User: Which surface does this minibinder cover on its target, the intraflagellar transport protein 22 homolog from Hymenoptera?

Target: MQSLKIIVIGSLRSGKTTISNFLADATEIPYDYYPTKGVRILEFEVQNINVNNSHITKDIELWDCSGDHKYEHCWPAIRKDVHGVILIYSEQSNECLKEIQQLYDYFIDQTKLDPDRCVIFCYDPENKNPEVSKIISSTFMKISHVKCNIESGGSKLKADFSSFISTILNKIHNYKNQKDINIL

Starting binder: MKIVKVKEEDLSEKAKKTLERAAELFLKYSPDAEKFTIQVPFSKKDKDGTTHKGVAEITFEPEE

Here is the predicted structure of the unmutated complex.
């Protein structure tokens, strides 16, 4: 069974590395790792995923990618054959919306990626805003978005990630079944 | 683009294969990339039950 390629990308200080570590259950990162110098690929399993009333285990390649424009030259390879995109948005920076729009345009819009293969994680580490940002809702109406944090909401964050993977796998499975029927 | 540094722990064939697949994508789709590094962290338990952690990595730089 082939791994799903899921990329995690966001502006600087958006919390993407922190969220990626949490989702992958990574306990410690080697000191000489710097995500801004390229890409880090975290490999792990997600268990008990519901696909068409069956529960499966799926291998994930989570690509923790620099959204820094210094590394734009890496982006063509990063976006190739992706199964899903997680955009990390944090309301801690006034310019984060513009940066997230630019990442959306390159990784989702230019590739014609199905909106169901994209999710926006609105990272609120202090859990101070129970509502998802209205600006995100109005800007990205076709894309799911969820508020997340780790300290008080870690179980919800893992559940939201598993639901995202389930959505992707159900889309892939239903496409294959429909294509097989049409051929025959 | 050419590979200038390869760091692989002897202990993870899975991480090595993932790194090789990723490197092929960069060679094909980002051939003019500036210097960058691909890292694949891994964890492996030895015979004594001690967890060994490492990183498989490749560093690329442009050709002269």
């Amino acid at each position: 069974m082939q791994s799903l390629k899921i990329i995690v990308i966001g502006s600087l200080r958006s919390g993407k590395t922190t969220i990626s570590n949490f989702l992958a259950d990574a306990t410690e990162i080697p000191y000489d790792y710097y995500p801004t110098k390229g890409v880090r690929i975290l490999e792990f399993e997600v268990q008990n995923i519901n696909v068409n009333n069956s529960h499966i285990t799926k291998d994930i390649e989570l690509w923790d990618c620099s959204g820094d424009h210094k590394y734009e030259h890496c982006w063509p390879a990063i976006r190739k054959d992706v199964h899903g995109v997680i955009l990390i948005y944090s309301e801690q920076s006034n310019e984060c919306l513009k940066e997230i729009q630019q990442l959306y345009d390159y990784f989702i819009d230019q590739t014609k990626l199905d909106p169901d293969r994209c999710v926006i994680f609105c990272y609120d580490p202090e859990n101070k805003n129970p509502e998802v940002s209205k600006i995100i809702s109005s800007t990205f109406m076709k894309i799911s978005h969820v508020k997340c944090n780790i300290e008080s909401g870690g179980s919800k964050l893992k559940a939201d990630f598993s639901s995202f993977i389930s959505t992707i796998l159900n889309k892939i499975h239903n496409y294959k079944n429909q294509k097989d029927i049409n051929i025959l | 683009m050419k590979i200038v540094k390869v760091k692989e722990e002897d202990l993870s064939e899975k991480a090595k294969k993932t790194l090789e697949r990723a490197a092929e994508l960069f060679l094909k789709y980002s051939p003019d990339a500036e210097k960058f590094t691909i890292q694949v962290p891994f964890s492996k338990k030895d015979k004594d039950g001690t967890t060994h952690k490492g990183v498989a990595e490749i560093t690329f730089e442009p050709e002269e």

Model: It covers the target's exposed strand edge around Val39 to Glu43, the nearby Trp63, and a helical patch from His73 to Ile78. The binder pairs its second strand with that edge and lays its first helix alongside. All structures and binding changes discussed here are computed, not measured.

User: What happens with the binder substitutions K14T, R21M, A22L and K35R?

Model: They are predicted to weaken binding greatly, so the start remains the parent sequence, the best design so far. No reliable bound arrangement emerges. Methionine cannot keep Arg21's salt bridge to target Glu61, and leucine might crowd target Trp63, but both explanations are inferences.

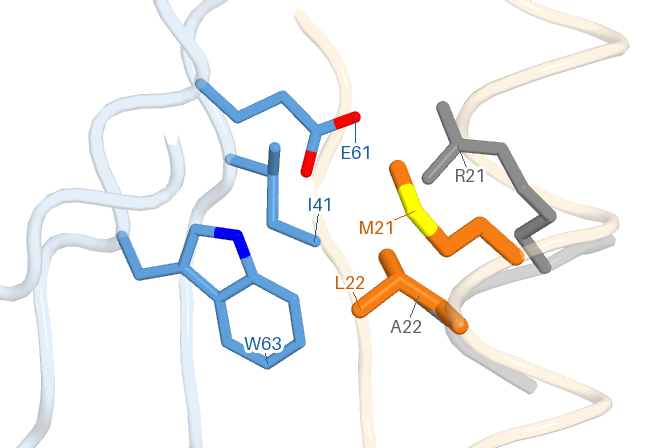
A22L and R21M beside target Ile41, Glu61 and Trp63, with old side chains gray, new ones orange and target residues blue. Dashes in these pictures mark polar contacts in a single prediction; only those that persist from model to model count as bonds in the text.

User: What about A15S, T37S, Q39E and V40L?

Model: Predicted affinity increases, and this variant becomes the parent sequence. Ser15's hydroxyl adds a hydrogen bond to target Glu43. Glu39 trades packing against target Tyr33 for target Arg40, whose positive charge may suit it. Strand pairing persists, while Leu40 makes less contact than valine did. No substitution can be credited alone.

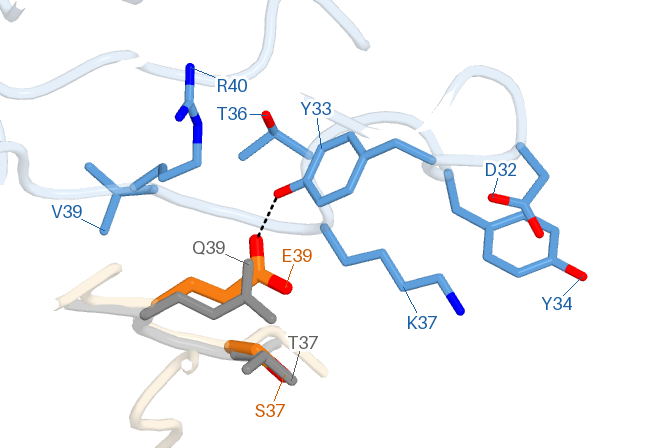
Q39E and T37S with target Tyr33, Lys37, Val39 and Arg40.

User: And R21H, A22I, F26I and D32N?

Model: This set is predicted to weaken binding. Phe26 nestles among target Val39, Trp63, Cys74, Ala77 and Ile78, whereas the smaller isoleucine reaches only Ala77. His21 loses the salt bridge to target Glu61. Ile22 adds contact with target Ile41, apparently too little to compensate.

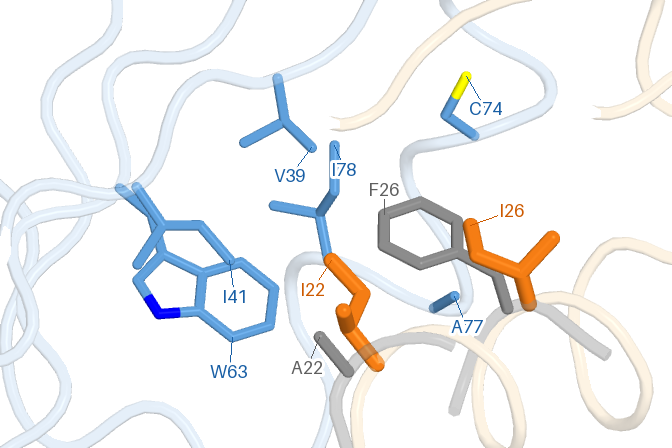
F26I and A22I with target Val39, Ile41, Trp63 and Ala77.

User: How do S30T, E34D and S37V fare?

Model: Together they are predicted to strengthen binding, and all are carried into the parent sequence. Thr30 gives up serine's hydrogen bonds to the target backbone and rests against target His73. That histidine also gains a hydrogen bond from Asp34's backbone and contacts with binder Pro31 and Phe36, suggesting a snugger loop. Val37 keeps the backbone pairing, and its branched side chain may stabilize the strand.

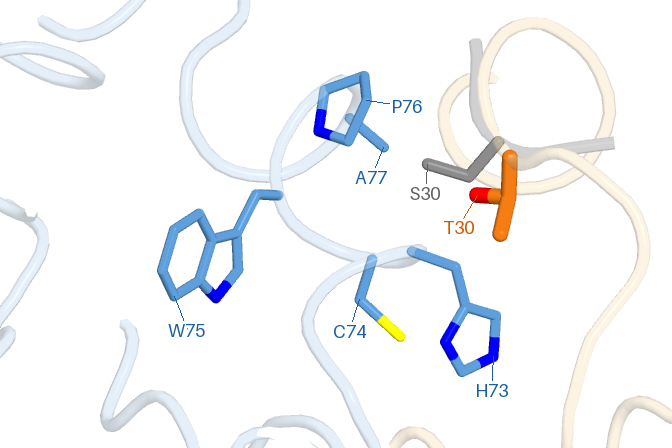
S30T with target His73, Cys74 and Ala77.

User: What follows from K14N, F26I, A33L and L40F?

Model: Predicted affinity decreases. Asn14 loses lysine's salt bridge to target Glu43, and Ile26 only grazes target Ala77, probably leaving the hydrophobic pocket underfilled. Phe40 gains packing against target Ile41 and Glu43 without rescuing the variant.

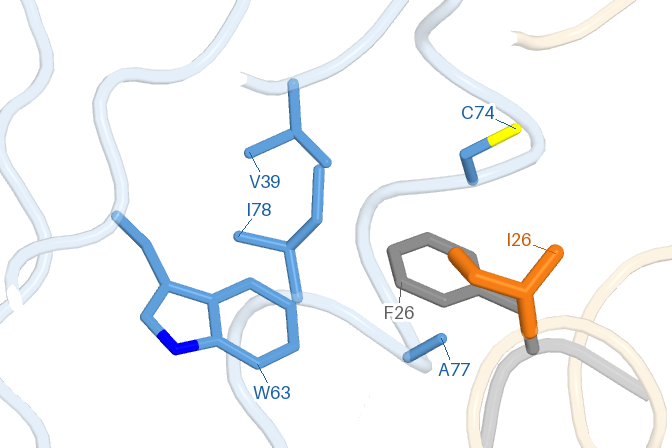
F26I with target Val39, Trp63, Cys74, Ala77 and Ile78.

User: What about T30S, D34E, F36M and V37S?

Model: Binding is predicted to weaken. Met36 still touches target Tyr71 and Cys74 but misses His73, while binder Phe26 slips away from target Trp63 and Ile78. The other substitutions undo the last accepted set, so methionine cannot take the blame alone.

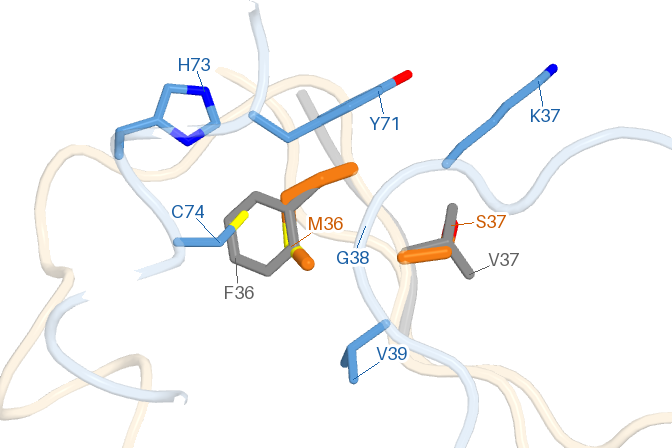
F36M and V37S with target Lys37, Val39, Tyr71, His73 and Cys74.

User: And K14Q, F26L, D34K and E39D?

Model: Predicted affinity decreases sharply. In the parent sequence, Glu39 hydrogen-bonds to target Tyr34; aspartate keeps the charge but seems too short to reach. Leu26 retains only target Cys74 and Ala77. The salt bridge to target Glu43 and the backbone hydrogen bond to target His73 also disappear.

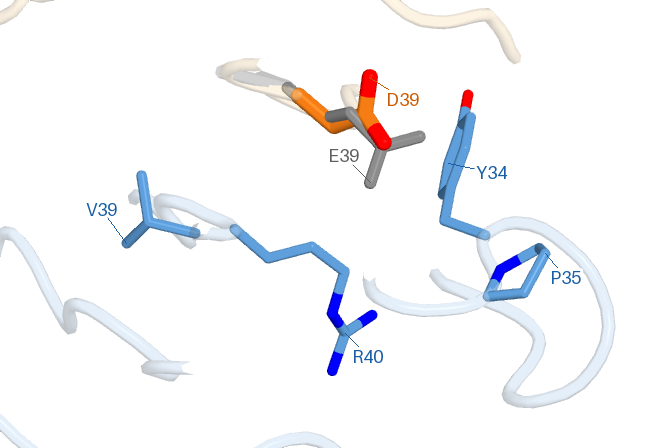
E39D with target Tyr34, Val39 and Arg40.

User: What do S15A, E39A and L40S do?

Model: They are predicted to weaken binding substantially. Ala15 has no hydroxyl to offer target Glu43, and Ala39 loses the contacts with target Tyr34 and Arg40. Ser40 only brushes target Ile41. Ala39's backbone hydrogen bonds survive, suggesting that strand pairing needs support from side chains.

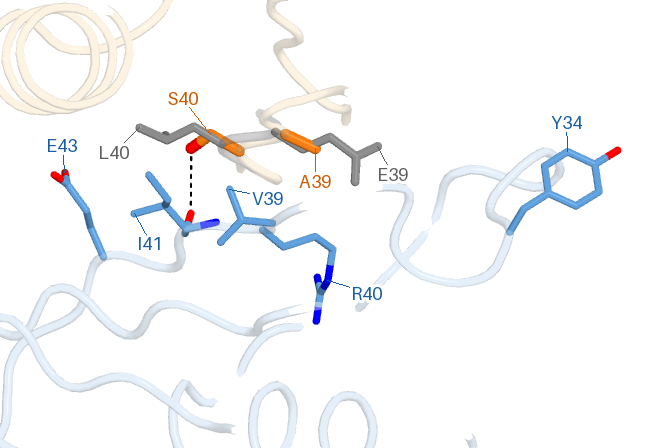
E39A and L40S with target Tyr34, Arg40, Ile41 and Glu43.

User: How about K14R, A22V, F26E and D34Y?

Model: There is a large decrease in predicted affinity. Glu26 all but abandons the hydrophobic pocket, plausibly because burying a charge is costly. Arg14 exchanges the salt bridge to target Glu43 for packing and a hydrogen bond to target Ile60's backbone. Tyr34 of the binder loses the hydrogen bond to target His73, while Val22 stays against target Trp63.

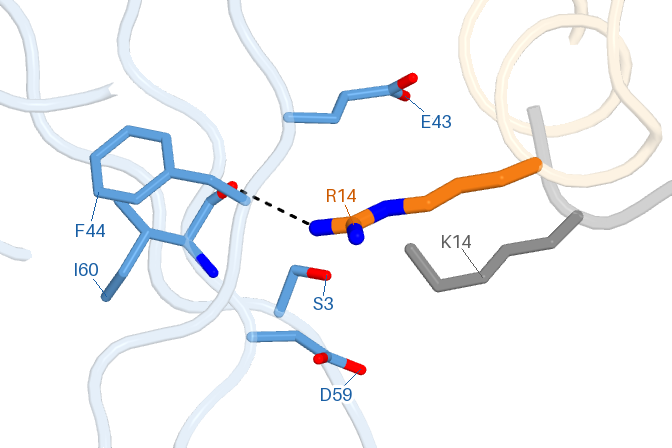
K14R with target Glu43, Asp59 and Ile60.

User: What comes of M1L, K35V, F36I and I38M?

Model: This variant is predicted to weaken binding greatly. Phe36's ring spans target Tyr71, His73 and Cys74, but isoleucine holds only Cys74. Met38 preserves contact with target Val39 and Ile41, and binder positions 1 and 35 are peripheral, making the missing ring the likeliest cause.

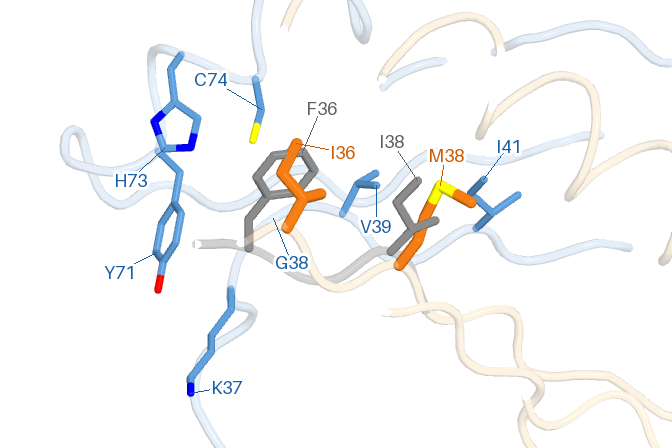
F36I and I38M with target Val39, Ile41, Tyr71, His73 and Cys74.

User: And A22H, F26N, P31Q and I38F?

Model: Predicted affinity decreases steeply, and the binder cannot be placed with confidence, so its new contacts are unknown. Polar side chains at binder positions 22 and 26 probably suit the nonpolar surface around target Trp63 poorly.

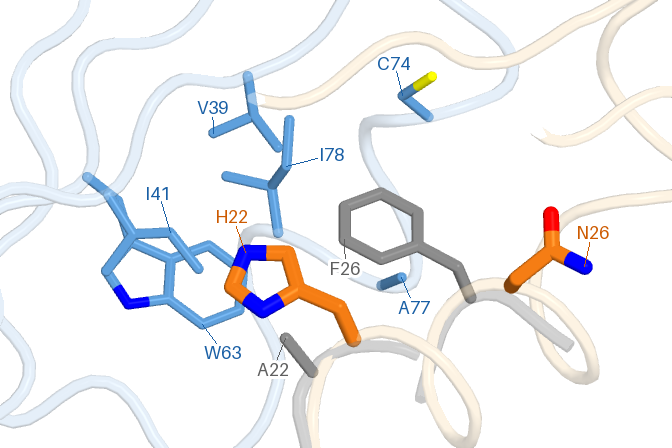
F26N and A22H, overlaid on the parent sequence's pose, with target Val39, Ile41 and Trp63.

User: What about R21L, L25I, F26E and E39D?

Model: Binding is predicted to weaken severely, with no dependable model of the complex. Judging from the old contacts, Leu21 would forfeit the salt bridge to target Glu61, and Glu26 would bring a charge into the hydrophobic pocket.

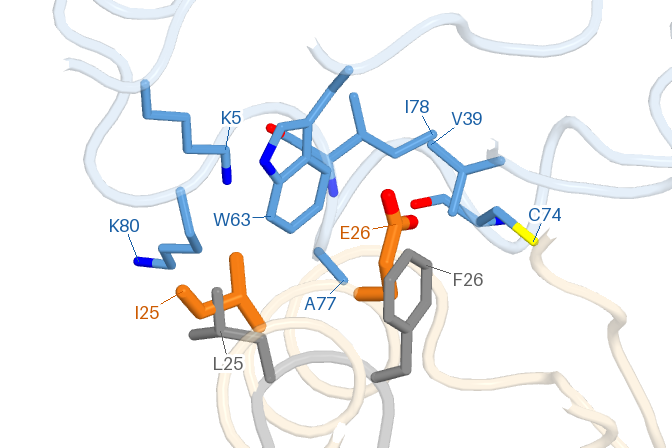
F26E and L25I, overlaid on the parent sequence's pose, with target Trp63, Ala77 and Lys80.

User: How do Y29I, F36H and I38E compare?

Model: Predicted affinity decreases greatly, and the binder shifts on the target. Ile29 keeps tyrosine's partners, target Pro76, Ala77 and Lys80. However, His36 makes no lasting contact, and Glu38 leaves target Val39 and Ile41. Making this hydrophobic face of the strand polar probably dislodges it.

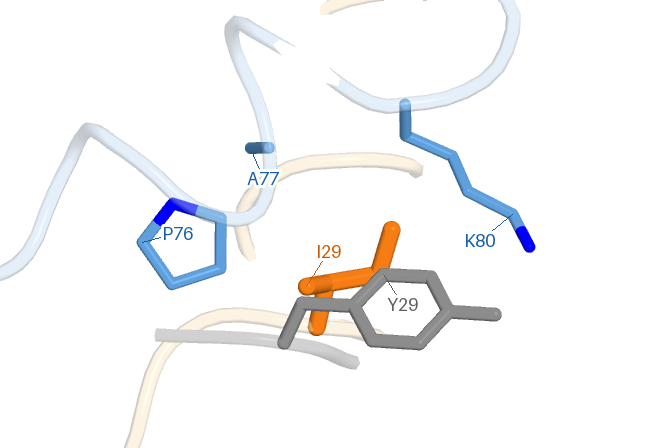
Y29I with target Pro76, Ala77 and Lys80.

User: What happens with M1T, K14Y and P41L?

Model: They are predicted to weaken binding. Leu41, which has the backbone NH that proline lacks, extends strand pairing to target Ile41 and Glu43, and new salt bridges form nearby. Tyr14 loses the salt bridge to target Glu43, but with so many gains, the contacts do not readily explain the result.

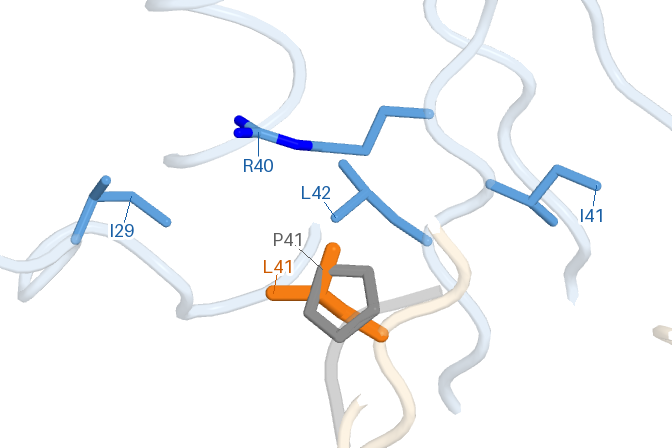
P41L with target Ile29, Arg40, Ile41 and Leu42.

User: And A22M, E39S and K53I?

Model: Predicted affinity decreases. Ser39 keeps the strand pairing but loses target Tyr34 and Arg40, and Ile53 cannot replace lysine's salt bridge to target Glu28. Met22 reaches target Ile41 as binder Ile38 loses it, so the extra bulk may merely displace existing packing.

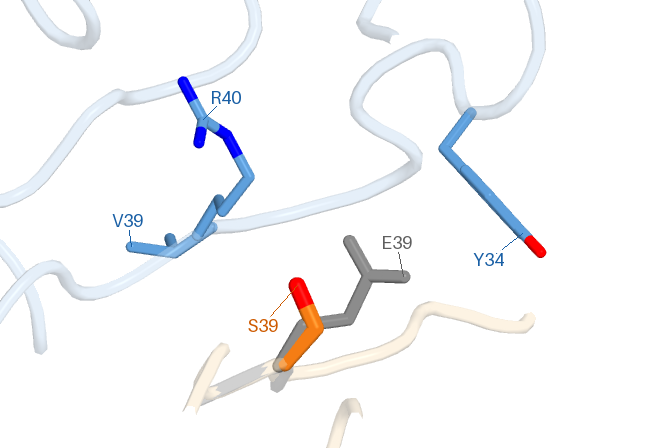
E39S with target Tyr34, Val39 and Arg40.

User: What do Y29D, D34E, I38Q and L40V give?

Model: They give a large decrease in predicted affinity, and no trustworthy placement. Aspartate probably cannot cover target Pro76 and Ala77 as Tyr29 does, and Gln38 would set a polar group against target Val39 and Ile41.

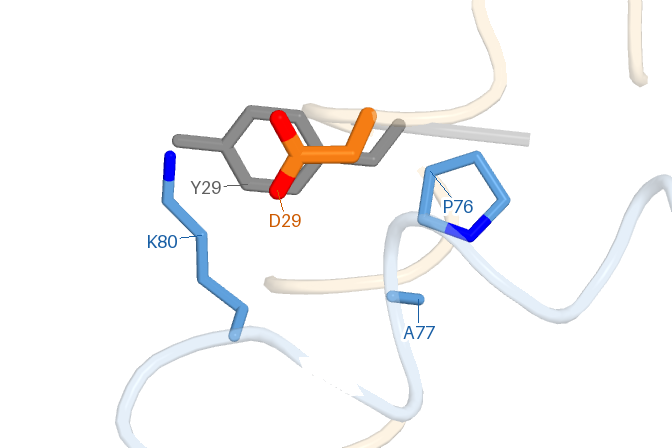
Y29D with target Pro76, Ala77 and Lys80.

User: How about F26L, P31R and V37G?

Model: The combination is predicted to weaken binding. Leu26 again reaches only target Cys74 and Ala77, and Arg31 loses most of proline's contact with target His73. Gly37 maintains the backbone hydrogen bonds, though its flexibility may destabilize the strand.

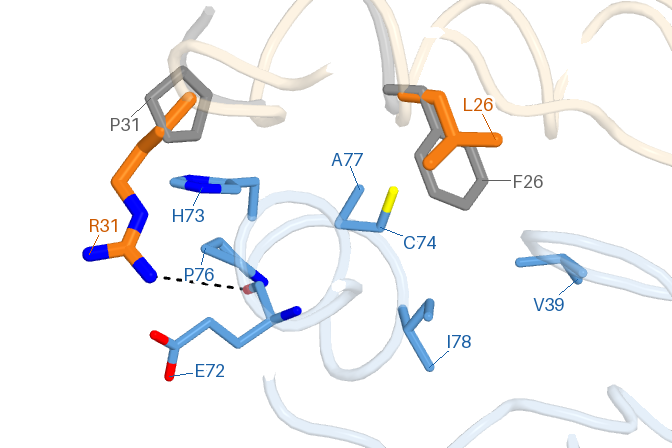
F26L and P31R with target Val39, His73, Cys74 and Ala77.

User: And S15T, R21K and L25R?

Model: Predicted affinity decreases. Thr15 preserves the hydrogen bond to target Glu43, but Lys21 loses the salt bridge to target Glu61 despite staying positive. Arg25 keeps leucine's contact with target Lys80 and pairs with target Asp81, yet sits near target Lys5, which may repel it.

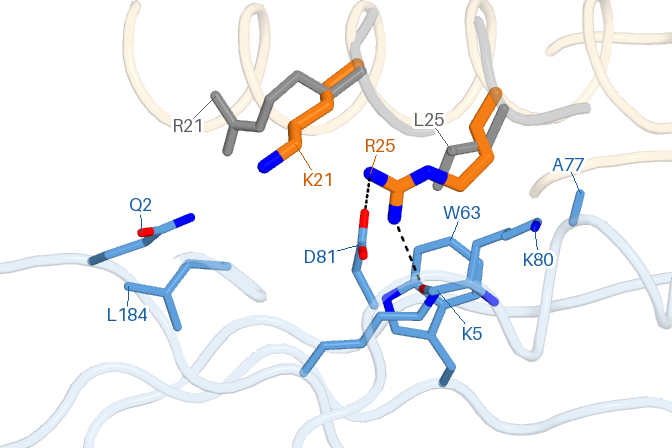
L25R and R21K with target Gln2, Lys5, Lys80 and Asp81.

User: Which design is best overall?

Model: It is the variant carrying A15S, S30T, E34D, T37V, Q39E and V40L, which together are predicted to strengthen binding over the start.

Final binder: MKIVKVKEEDLSEKSKKTLERAAELFLKYTPDADKFVIELPFSKKDKDGTTHKGVAEITFEPEE

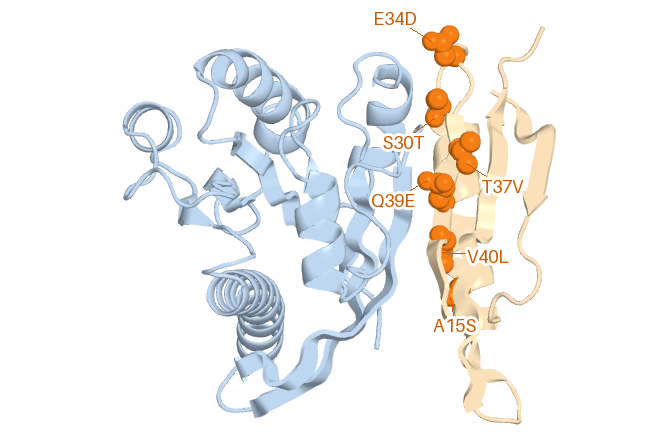
The final complex, with the target pale blue, the binder pale orange and side chains that differ from the start as orange spheres.

User: What does this target want from a binder?

Model: The predictions favor a paired strand flanked by hydrophobic packing, though substitutions come in groups, so individual roles are inferred. Binder positions 37 and 39 supply the backbone pairing. Phe26 fills the pocket beside target Trp63, Phe36 covers target Tyr71, His73 and Cys74, and Ile38 meets target Val39 and Ile41.

Around that core, they favor Thr30, Pro31 and Asp34 in the loop against target His73, and a long acidic side chain at binder position 39 for target Tyr34 and Arg40. The target's acidic residues find partners too: binder Lys14 and Ser15 for Glu43, binder Arg21 for Glu61, and binder Lys53 for Glu28.

They disfavor replacing either phenylalanine, putting polar groups in the core, or shortening binder Glu39, and no variant enlarging binder Ala22 comes out ahead. Keeping a charge or adding contacts does not guarantee higher predicted affinity.